# Fitting a nanobody to the helical face of FliS

A phenylalanine lies among leucine, isoleucine and alanine side chains on one face of FliS, a bacterial flagellar secretion chaperone. This greasy patch, with a glutamate at its edge and an arginine farther along, is the site addressed here by a 120-residue nanobody. Nothing has been tested at the bench, so all structures and effects on binding are computed predictions.

Target sequence: MALLNNPYNSYKSNKVITANRVDLVVMLYDAAIKFIKEFKICLIENKFQERSKYLDDSLAIIHELKMSINPSYNKKLAGNLISIYNYVSTELTNANINNDPQNLDVLVQVLDEVRIGWVEAGKIEKGKLRKDYVVR

Starting nanobody: DVQLVESGGGLVQPGGSLRLSCAASGDISSILLTGWYRQAPGKQRELVATILRWGLTNYADSVKGRFTISRDNAKNTVYLQMNSLRPEDTAVYYCNAAELPIDNSVRHYWGQGTLVTVSS

The two are predicted to dock like this:
């Protein structure tokens, strides 16, 4: 409820010269979500070549996100993110092996919720106020 | 250690086209995002377009529909095709590459820049 009617949207148009770390992380999440959605479509439509491409690209992005984690910086955050990434990778692989798209919407939802946490962390860094998005 | 070398700049009339190239070399396996920025005289450097390793693109509103970013993975080269050029596109264009090092920072690499002049 504390988020209502903030004019921060006009404020952010004046700032970014280059992508910062949070911006790049969010871009990777957006790509992964897009490729998982495309993988789901290819699974349902039995498009095997395209299916393999989107699966491979999704897994590669999740791998890059996992490899970028520094556990020394924030051990609880690192542990939570590693667990999420391992879960997503396992379920993507299982969906392919079992030809079963049932869990893919959940993966998209999980990644989108984490993505929102990154976006909010980026706003707080720029706005001098910090929130702990990892607790959840 | 990443090196970026831009090429393709020059003088062109309004409405004309140019294609910029950004060739990457060195330890490029960790590069996740490549992009083009520009800086006009007396102005701040601004984003033009970006492309992820996996092909997703993003454009500044001022260039949407006129500029296209693309990549050739075999040549480790990113291109910016600039069509329908206007005098306000006159700037030094810089290639940028970004990676996510384990130290929780972001690391950017910059090319030397290539000048694009659009004059009537």
């Amino acid at each position: 409820m504390a988020l209502l009617n903030n004019p921060y949207n006009s404020y952010k148009s004046n700032k970014v010269i280059t992508a910062n770390r949070v911006d790049l992380v969010v871009m990777l999440y957006d790509a992964a979500i897009k490729f998982i959605k495309e993988f789901k479509i290819c699974l349902i439509e039995n498009k095997f070549q395209e299916r393999s491409k989107y699966l491979d690209d999704s897994l590669a992005i999740i791998h890059e996100l996992k490899m970028s984690i520094n556990p020394s910086y924030n051990k609880k955050l690192a542990g939570n993110l590693i667990s999420i990434y391992n879960y997503v990778s396992t379920e993507l692989t299982n969906a392919n092996i079992n030809n079963d798209p049932q869990n893919l919407d959940v993966l998209v939802q999980v990644l989108d919720e984490v993505r929102i946490g990154w976006v909010e962390a980026g706003k707080i860094e720029k706005g001098k106020l910090r929130k702990d998005y990892v607790v959840r | 250690d990443v090196q970026l070398v831009e090429s393709g700049g020059g003088l062109v009339q309004p409405g004309g086209s140019l294609r910029l190239s950004c060739a990457a070399s060195g330890d490029i396996s960790s590069i996740l995002l490549t992009g083009w920025y520009r800086q006009a005289p007396g102005k701040q450097r601004e984003l033009v377009a970006t492309i992820l390793r996996w092909g997703l693109t993003n454009y500044a509103d001022s260039v949407k529909g006129r500029f296209t970013i693309s990549r050739d993975n075999a040549k480790n080269t990113v291109y910016l095709q600039m069509n329908s050029l206007r005098p306000e596109d006159t700037a030094v264009y810089y290639c940028n590459a970004a990676e996510l090092p384990i130290d929780n920072s972001v690391r950017h690499y910059w090319g030397q820049g290539t000048l694009v002049t659009v004059s009537s």

Both chains are numbered sequentially, without an antibody numbering scheme. In the starting model, the nanobody's CDR1 and CDR2 loops cover the patch, CDR3 runs past target Arg21, and the framework meets target Ile17 and Thr18. Each variant is built on, and compared with, the best design so far, called the baseline.

## The CDR2 aromatic and the CDR3 backbone

The variant combining W54F and S105D will presumably bind on par with the baseline, which is retained. In CDR2, Trp54 packs against target Leu28, Phe35, Asp57, Ala60, Ile61 and Glu64. The smaller Phe54 keeps the hydrophobic partners and gives up the acidic ones. In CDR3, Asp105 lacks the backbone hydrogen bond that Ser105 makes to target Arg21. These contacts seem dispensable here, although the two replacements could offset each other.

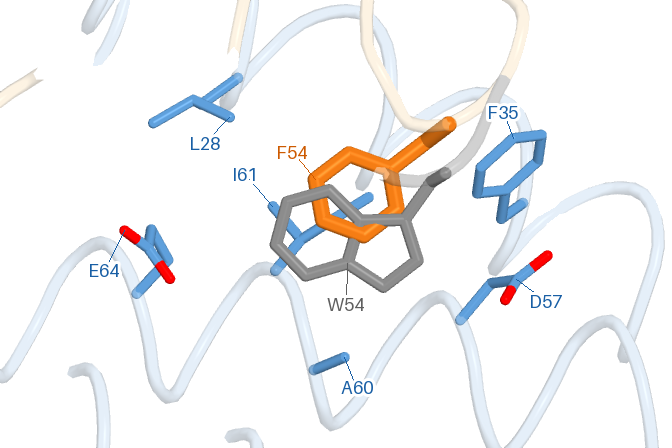
W54F beside target Leu28, Phe35, Ile61 and Glu64, with the old side chain gray, the new one orange and target residues blue. In every panel, a dashed line is a polar contact in that particular model; some don't hold up in repeat predictions, and the text doesn't count them.

With P101L in CDR3, the baseline is predicted to be outperformed. Pro101 makes a backbone hydrogen bond to target Arg21, whereas Leu101 has no steady contact in this model, so contacts do not explain the gain. Removing the proline ring may let the loop settle more comfortably. P101L is carried forward.

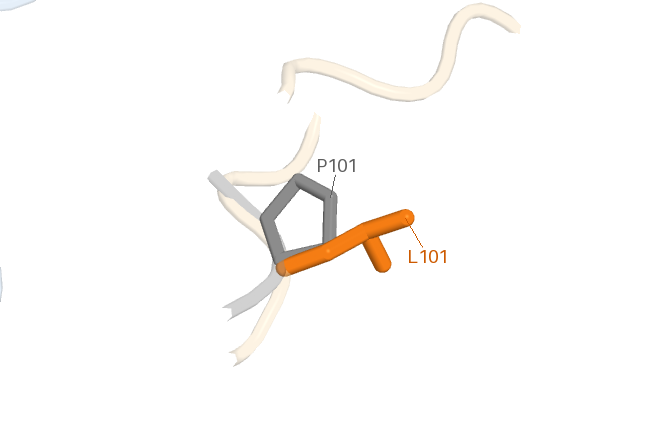
P101L, with no target residue near enough to be drawn.

## Around target Leu24 and Met27

For L52R with L100V, predicted affinity is severely compromised. Leu52 in CDR2 normally rests on target Met27, and Leu100 in CDR3 on target Arg21 and Ser68. The variant has no reliable docked structure. Putting a charge against methionine is a plausible cause, but shortening residue 100 may contribute.

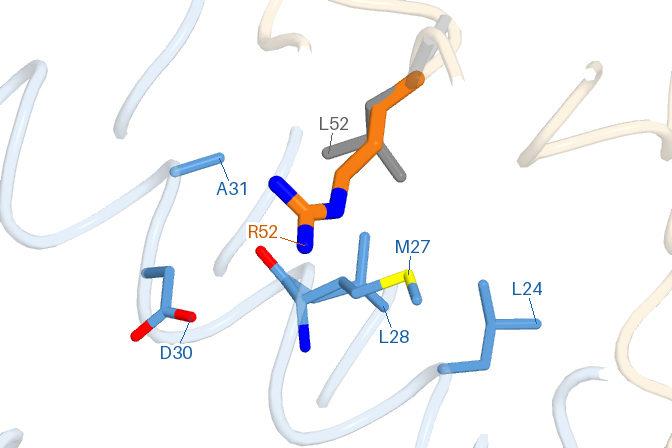
L52R near target Leu24, Met27, Leu28 and Asp30.

The W54Y variant is expected to bind about as well as the baseline. Tyr54 still packs on target Leu28, Phe35 and Ile61 and adds a hydrogen bond to Glu64, but loses tryptophan's contact with Asp57 and Ala60. A polar bond appears to compensate for a smaller ring, and the baseline keeps Trp54.

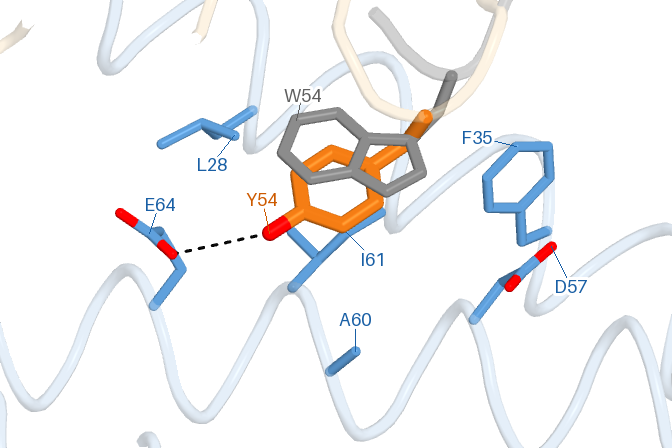
W54Y among target Leu28, Phe35, Ile61 and Glu64.

If L32N and L52S are made together, the baseline should remain by far the better binder. Leu32 in CDR1 lies against target Leu24 and Glu64, while Leu52 covers Met27. With both turned into small polar residues, the model finds no dependable binding mode, probably because too little hydrophobic surface is buried.

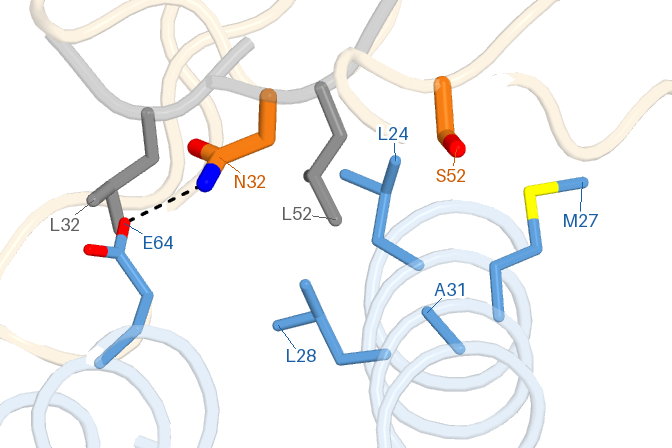
L32N and L52S near target Leu24, Met27, Leu28 and Glu64.

Computed affinity for L33W with V106F is much reduced. Leu33 in CDR1 fits against target Leu24 and Met27, and Val106 in CDR3 against Asn20 and Arg21. The variant cannot be placed with confidence. Both replacements stay hydrophobic but add considerable bulk, which suggests crowding at one site or both.

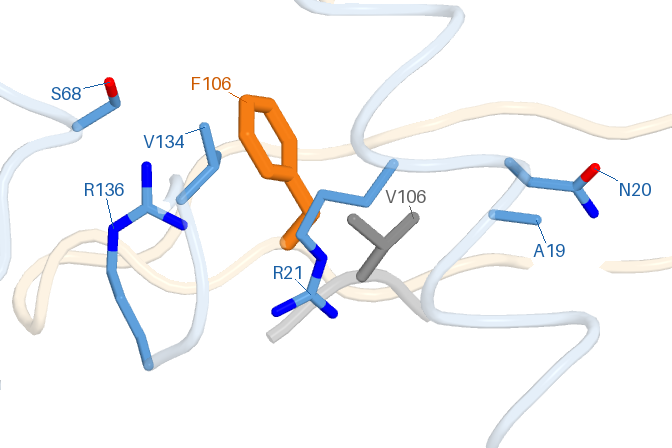
V106F near target Ala19, Asn20, Arg21 and Ser68.

The variant carrying L32N and D103E will presumably bind far more weakly than the baseline. Asn32 still touches target Leu24 but no longer Glu64. In CDR3, Asp103 only grazes target Asn70, whereas Glu103 hydrogen-bonds to Asn70 and the Ser68 backbone and forms a salt bridge with Arg136. New polar bonds are evidently no guarantee of improvement, and may not repay the loss of a leucine over the patch.

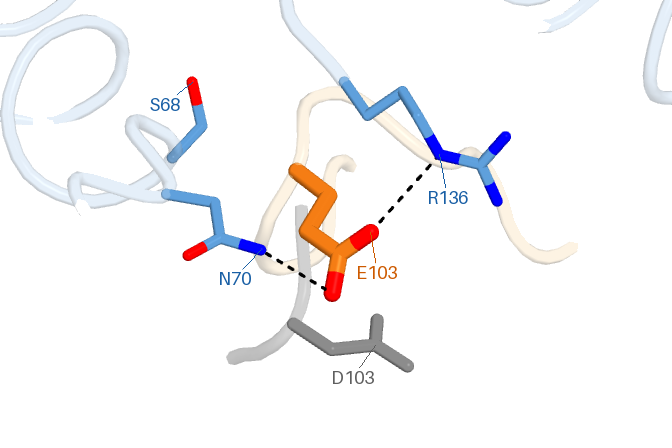
D103E beside target Ser68, Asn70 and Arg136.

## CDR3 near target Arg21, and the neighboring leucines

Making E99R and L100D in CDR3 is predicted to give a better binder than the baseline. Residue 99 has no steady target contact in either form. Asp100 exchanges leucine's packing on target Arg21 and Ser68 for a salt bridge with Arg21, though it also approaches the like-charged Glu64. The charge pairing may explain the gain, but Arg99 could act indirectly. Both replacements join the baseline.

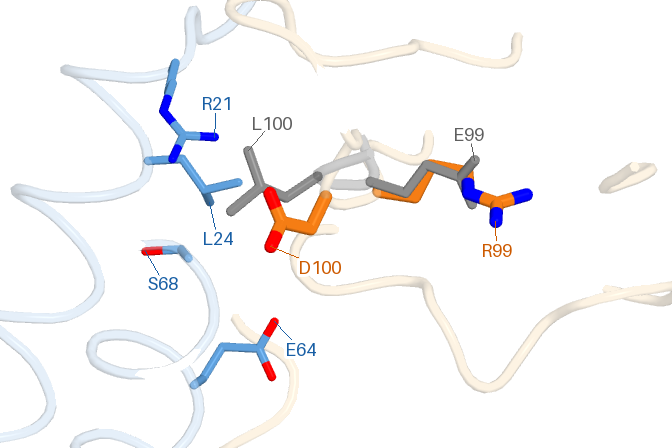
L100D and E99R, with target Arg21, Leu24, Glu64 and Ser68.

For L52F with D103W, modelled affinity falls steeply. In the current baseline, Leu52 packs on target Met27 and Leu28, and Asp103 just brushes Arg21. No convincing complex emerges for the variant. A rigid ring may not fit the leucine's space, although the large Trp103 could equally disturb CDR3.

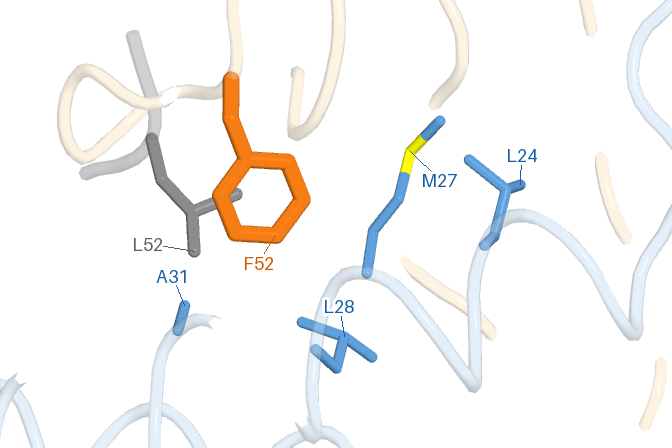
L52F near target Leu24, Met27, Leu28 and Ala31.

The N104Y and H108Y variant, altered twice in CDR3, is expected to bind much more weakly. Asn104 has only a glancing contact with target Arg21, while Tyr104 reaches Ile69 and Asn70. Tyr108 preserves histidine's hydrogen bond to the target Ala19 backbone but loses its packing on Thr18. The nanobody also shifts, suggesting that the larger rings are accommodated at the expense of the overall fit.

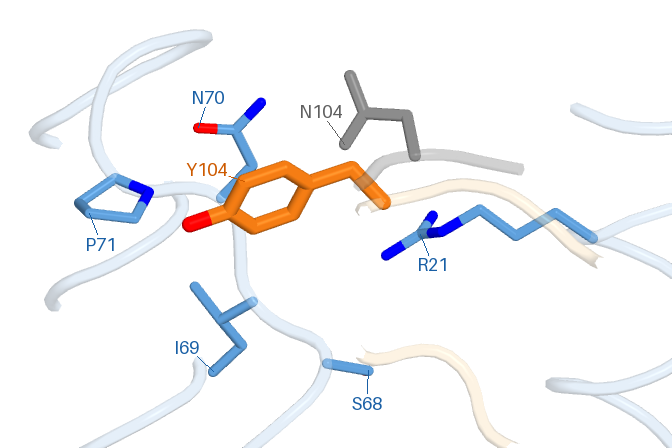
N104Y near target Arg21, Ile69, Asn70 and Pro71.

If V106P is introduced, the baseline is predicted to stay the better binder. Proline touches the same target residues as valine, namely Asn20, Arg21 and Leu24, so lost partners cannot account for the decline. Its constrained backbone and missing amide hydrogen may suit CDR3 less well.

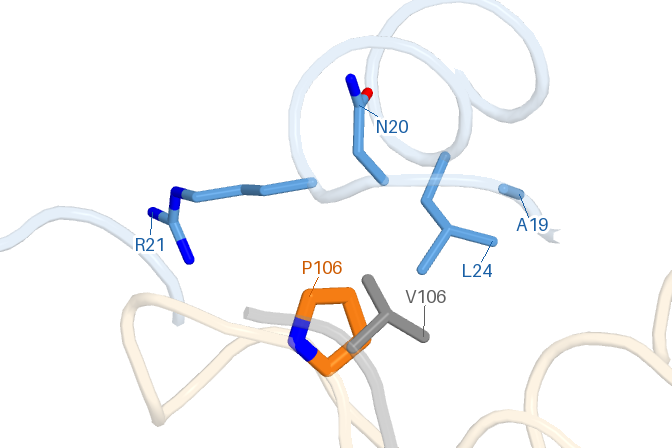
V106P against target Asn20, Arg21 and Leu24.

Predicted affinity for L52I is heavily compromised. Where Leu52 packs on target Met27 and Leu28, Ile52 makes only marginal contact with Met27 and Ala31, and nanobody Leu56 loses touch with target Lys34. The two side chains are isomers, so this single replacement points to shape: branching next to the backbone seems to spoil the fit.

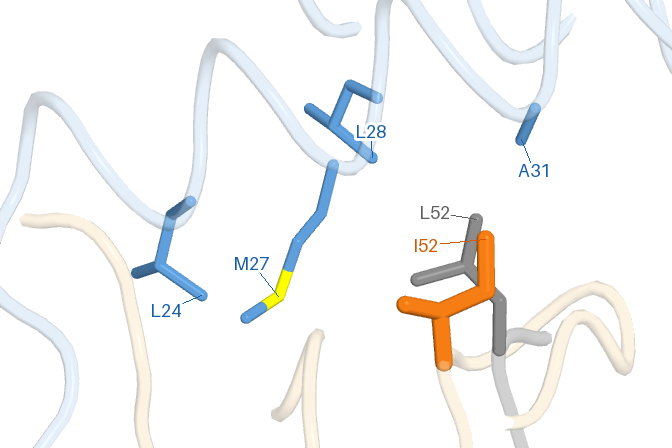
L52I beside target Met27, Leu28 and Ala31.

The L32W variant will presumably bind far less well than the baseline. Leu32 sits against target Leu24 and Glu64, and with tryptophan there the model yields no trustworthy pose. The indole is probably too large for the space, so hydrophobicity alone is not enough.

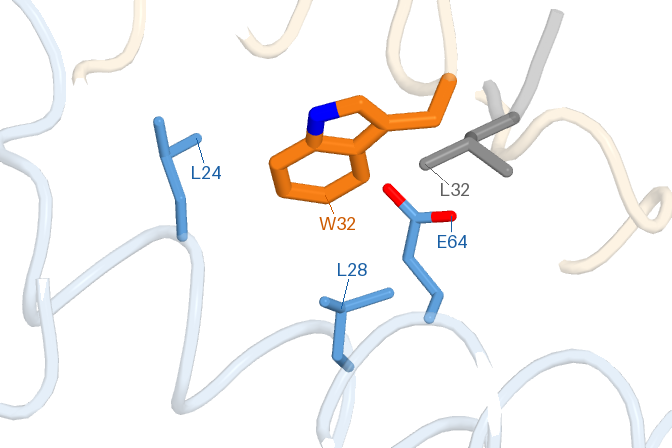
L32W near target Leu24, Leu28 and Glu64.

## The patch between target Phe35 and Glu64

With W54Y and R107E together, the baseline is expected to be surpassed. Tyr54 retains all of tryptophan's target partners except Asp57 and hydrogen-bonds to Glu64. Nanobody Arg53 gains a salt bridge with that glutamate, while Leu32 trades it for target Leu28. Residue 107 in CDR3 has no steady contact before or after. Because W54Y alone was neutral on an earlier baseline, the gain may involve the charge reversal or the combination. Both replacements are kept.

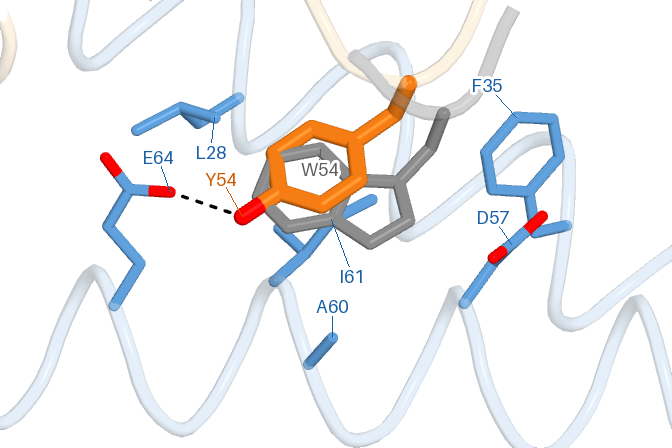
W54Y with target Leu28, Phe35, Ala60, Ile61 and Glu64.

For Y54F with L101I, computed affinity drops sharply. Phe54 keeps the hydrophobic packing but, without a hydroxyl, loses target Glu64. In this baseline, Leu101 packs on target Arg21, Leu24, Val25 and Ser68 and makes a backbone hydrogen bond to Arg21; Ile101 retains only Leu24 and Ser68. Phe54 was tolerated in an earlier pairing, which casts suspicion on Ile101 without isolating it.

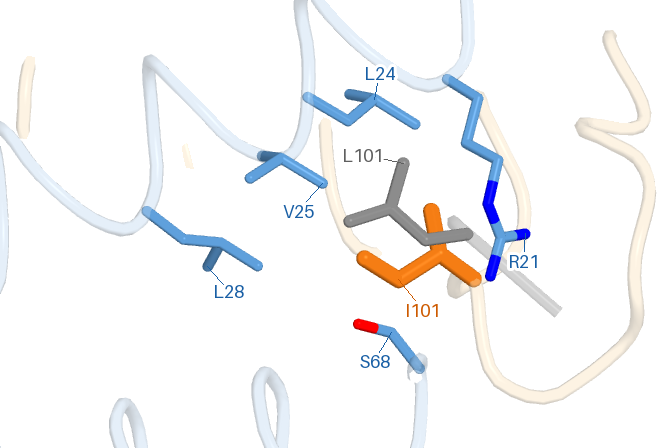
L101I near target Arg21, Leu24, Val25 and Ser68.

The variant with L32K and D103Q is predicted to bind far more weakly. Lys32 forms a salt bridge with target Glu64 but abandons leucine's packing on Leu24 and Leu28. Gln103 lacks the backbone hydrogen bond that Asp103 now makes to target Arg21. The nanobody shifts, and framework residues Tyr37 and Arg45 slip from target Ile17 to Val16. One ion pair apparently cannot make up for these losses.

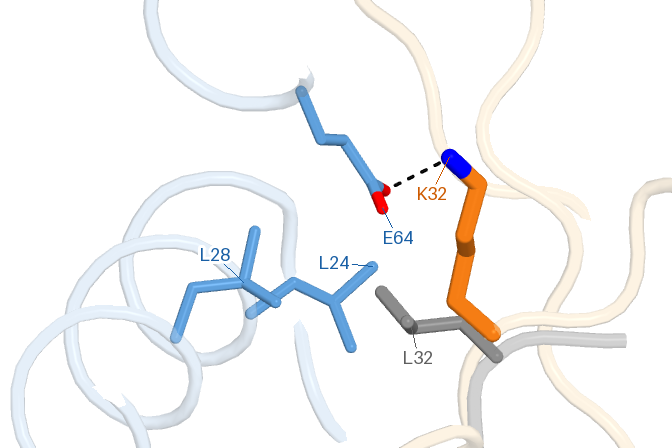
L32K near target Leu24, Leu28 and Glu64.

If Y54L is made, the baseline should be much the stronger binder. Tyr54 spans target Leu28, Phe35, Ala60 and Ile61 while bonding to Glu64, and the leucine variant has no credible docked arrangement. Since tryptophan and phenylalanine can also occupy this site, a broad aromatic face is probably what leucine lacks.

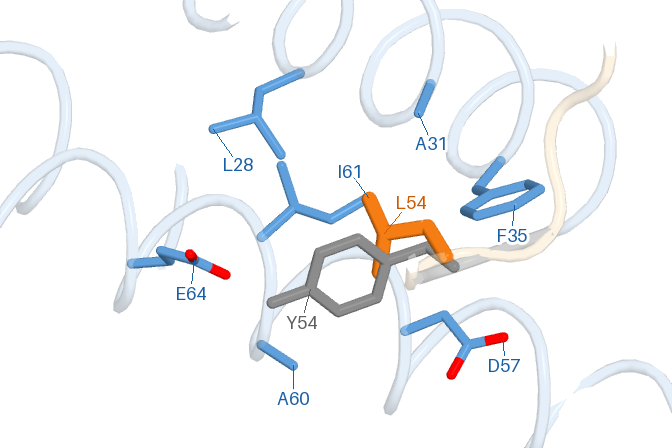
Y54L near target Leu28, Phe35, Ile61 and Glu64.

## The assembled interface

The best design carries W54Y, E99R, L100D, P101L and R107E. It is predicted to bind far better than the starting nanobody, and its interface is modelled with confidence.

Final nanobody: DVQLVESGGGLVQPGGSLRLSCAASGDISSILLTGWYRQAPGKQRELVATILRYGLTNYADSVKGRFTISRDNAKNTVYLQMNSLRPEDTAVYYCNAARDLIDNSVEHYWGQGTLVTVSS

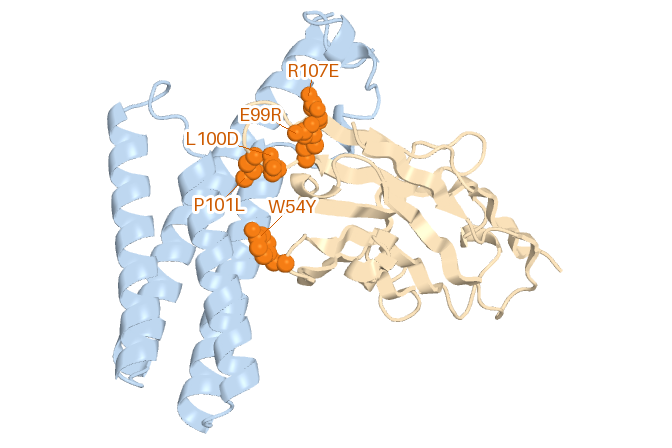
The final complex, with FliS pale blue, the nanobody pale orange and side chains that differ from the start as orange spheres.

Against FliS, the predictions favor an aromatic residue at nanobody position 54, between target Leu28, Phe35 and Ile61. Tyrosine there can also bond to target Glu64, alongside nanobody Arg53. Leucines at 32 and 52 cover target Leu24, Met27 and Leu28, flanked by nanobody Leu33 and Leu56, and their size and shape appear to matter as much as their hydrophobicity.

In CDR3, the favored arrangement sets Leu101 and Val106 against target Arg21 and Leu24, with backbone hydrogen bonds from residues 101 and 103 to Arg21. Nanobody His108 and the framework hold the target stretch from Ile17 to Ala19. Arg99, Asp100 and Glu107 accompany predicted gains but have no steady contacts in the final model, so their roles remain uncertain.

The predictions argue against bulky or polar residues at 32, any of the replacements tried at 52, leucine at 54 and proline at 106. They also discourage giving up snug hydrophobic packing for an extra salt bridge.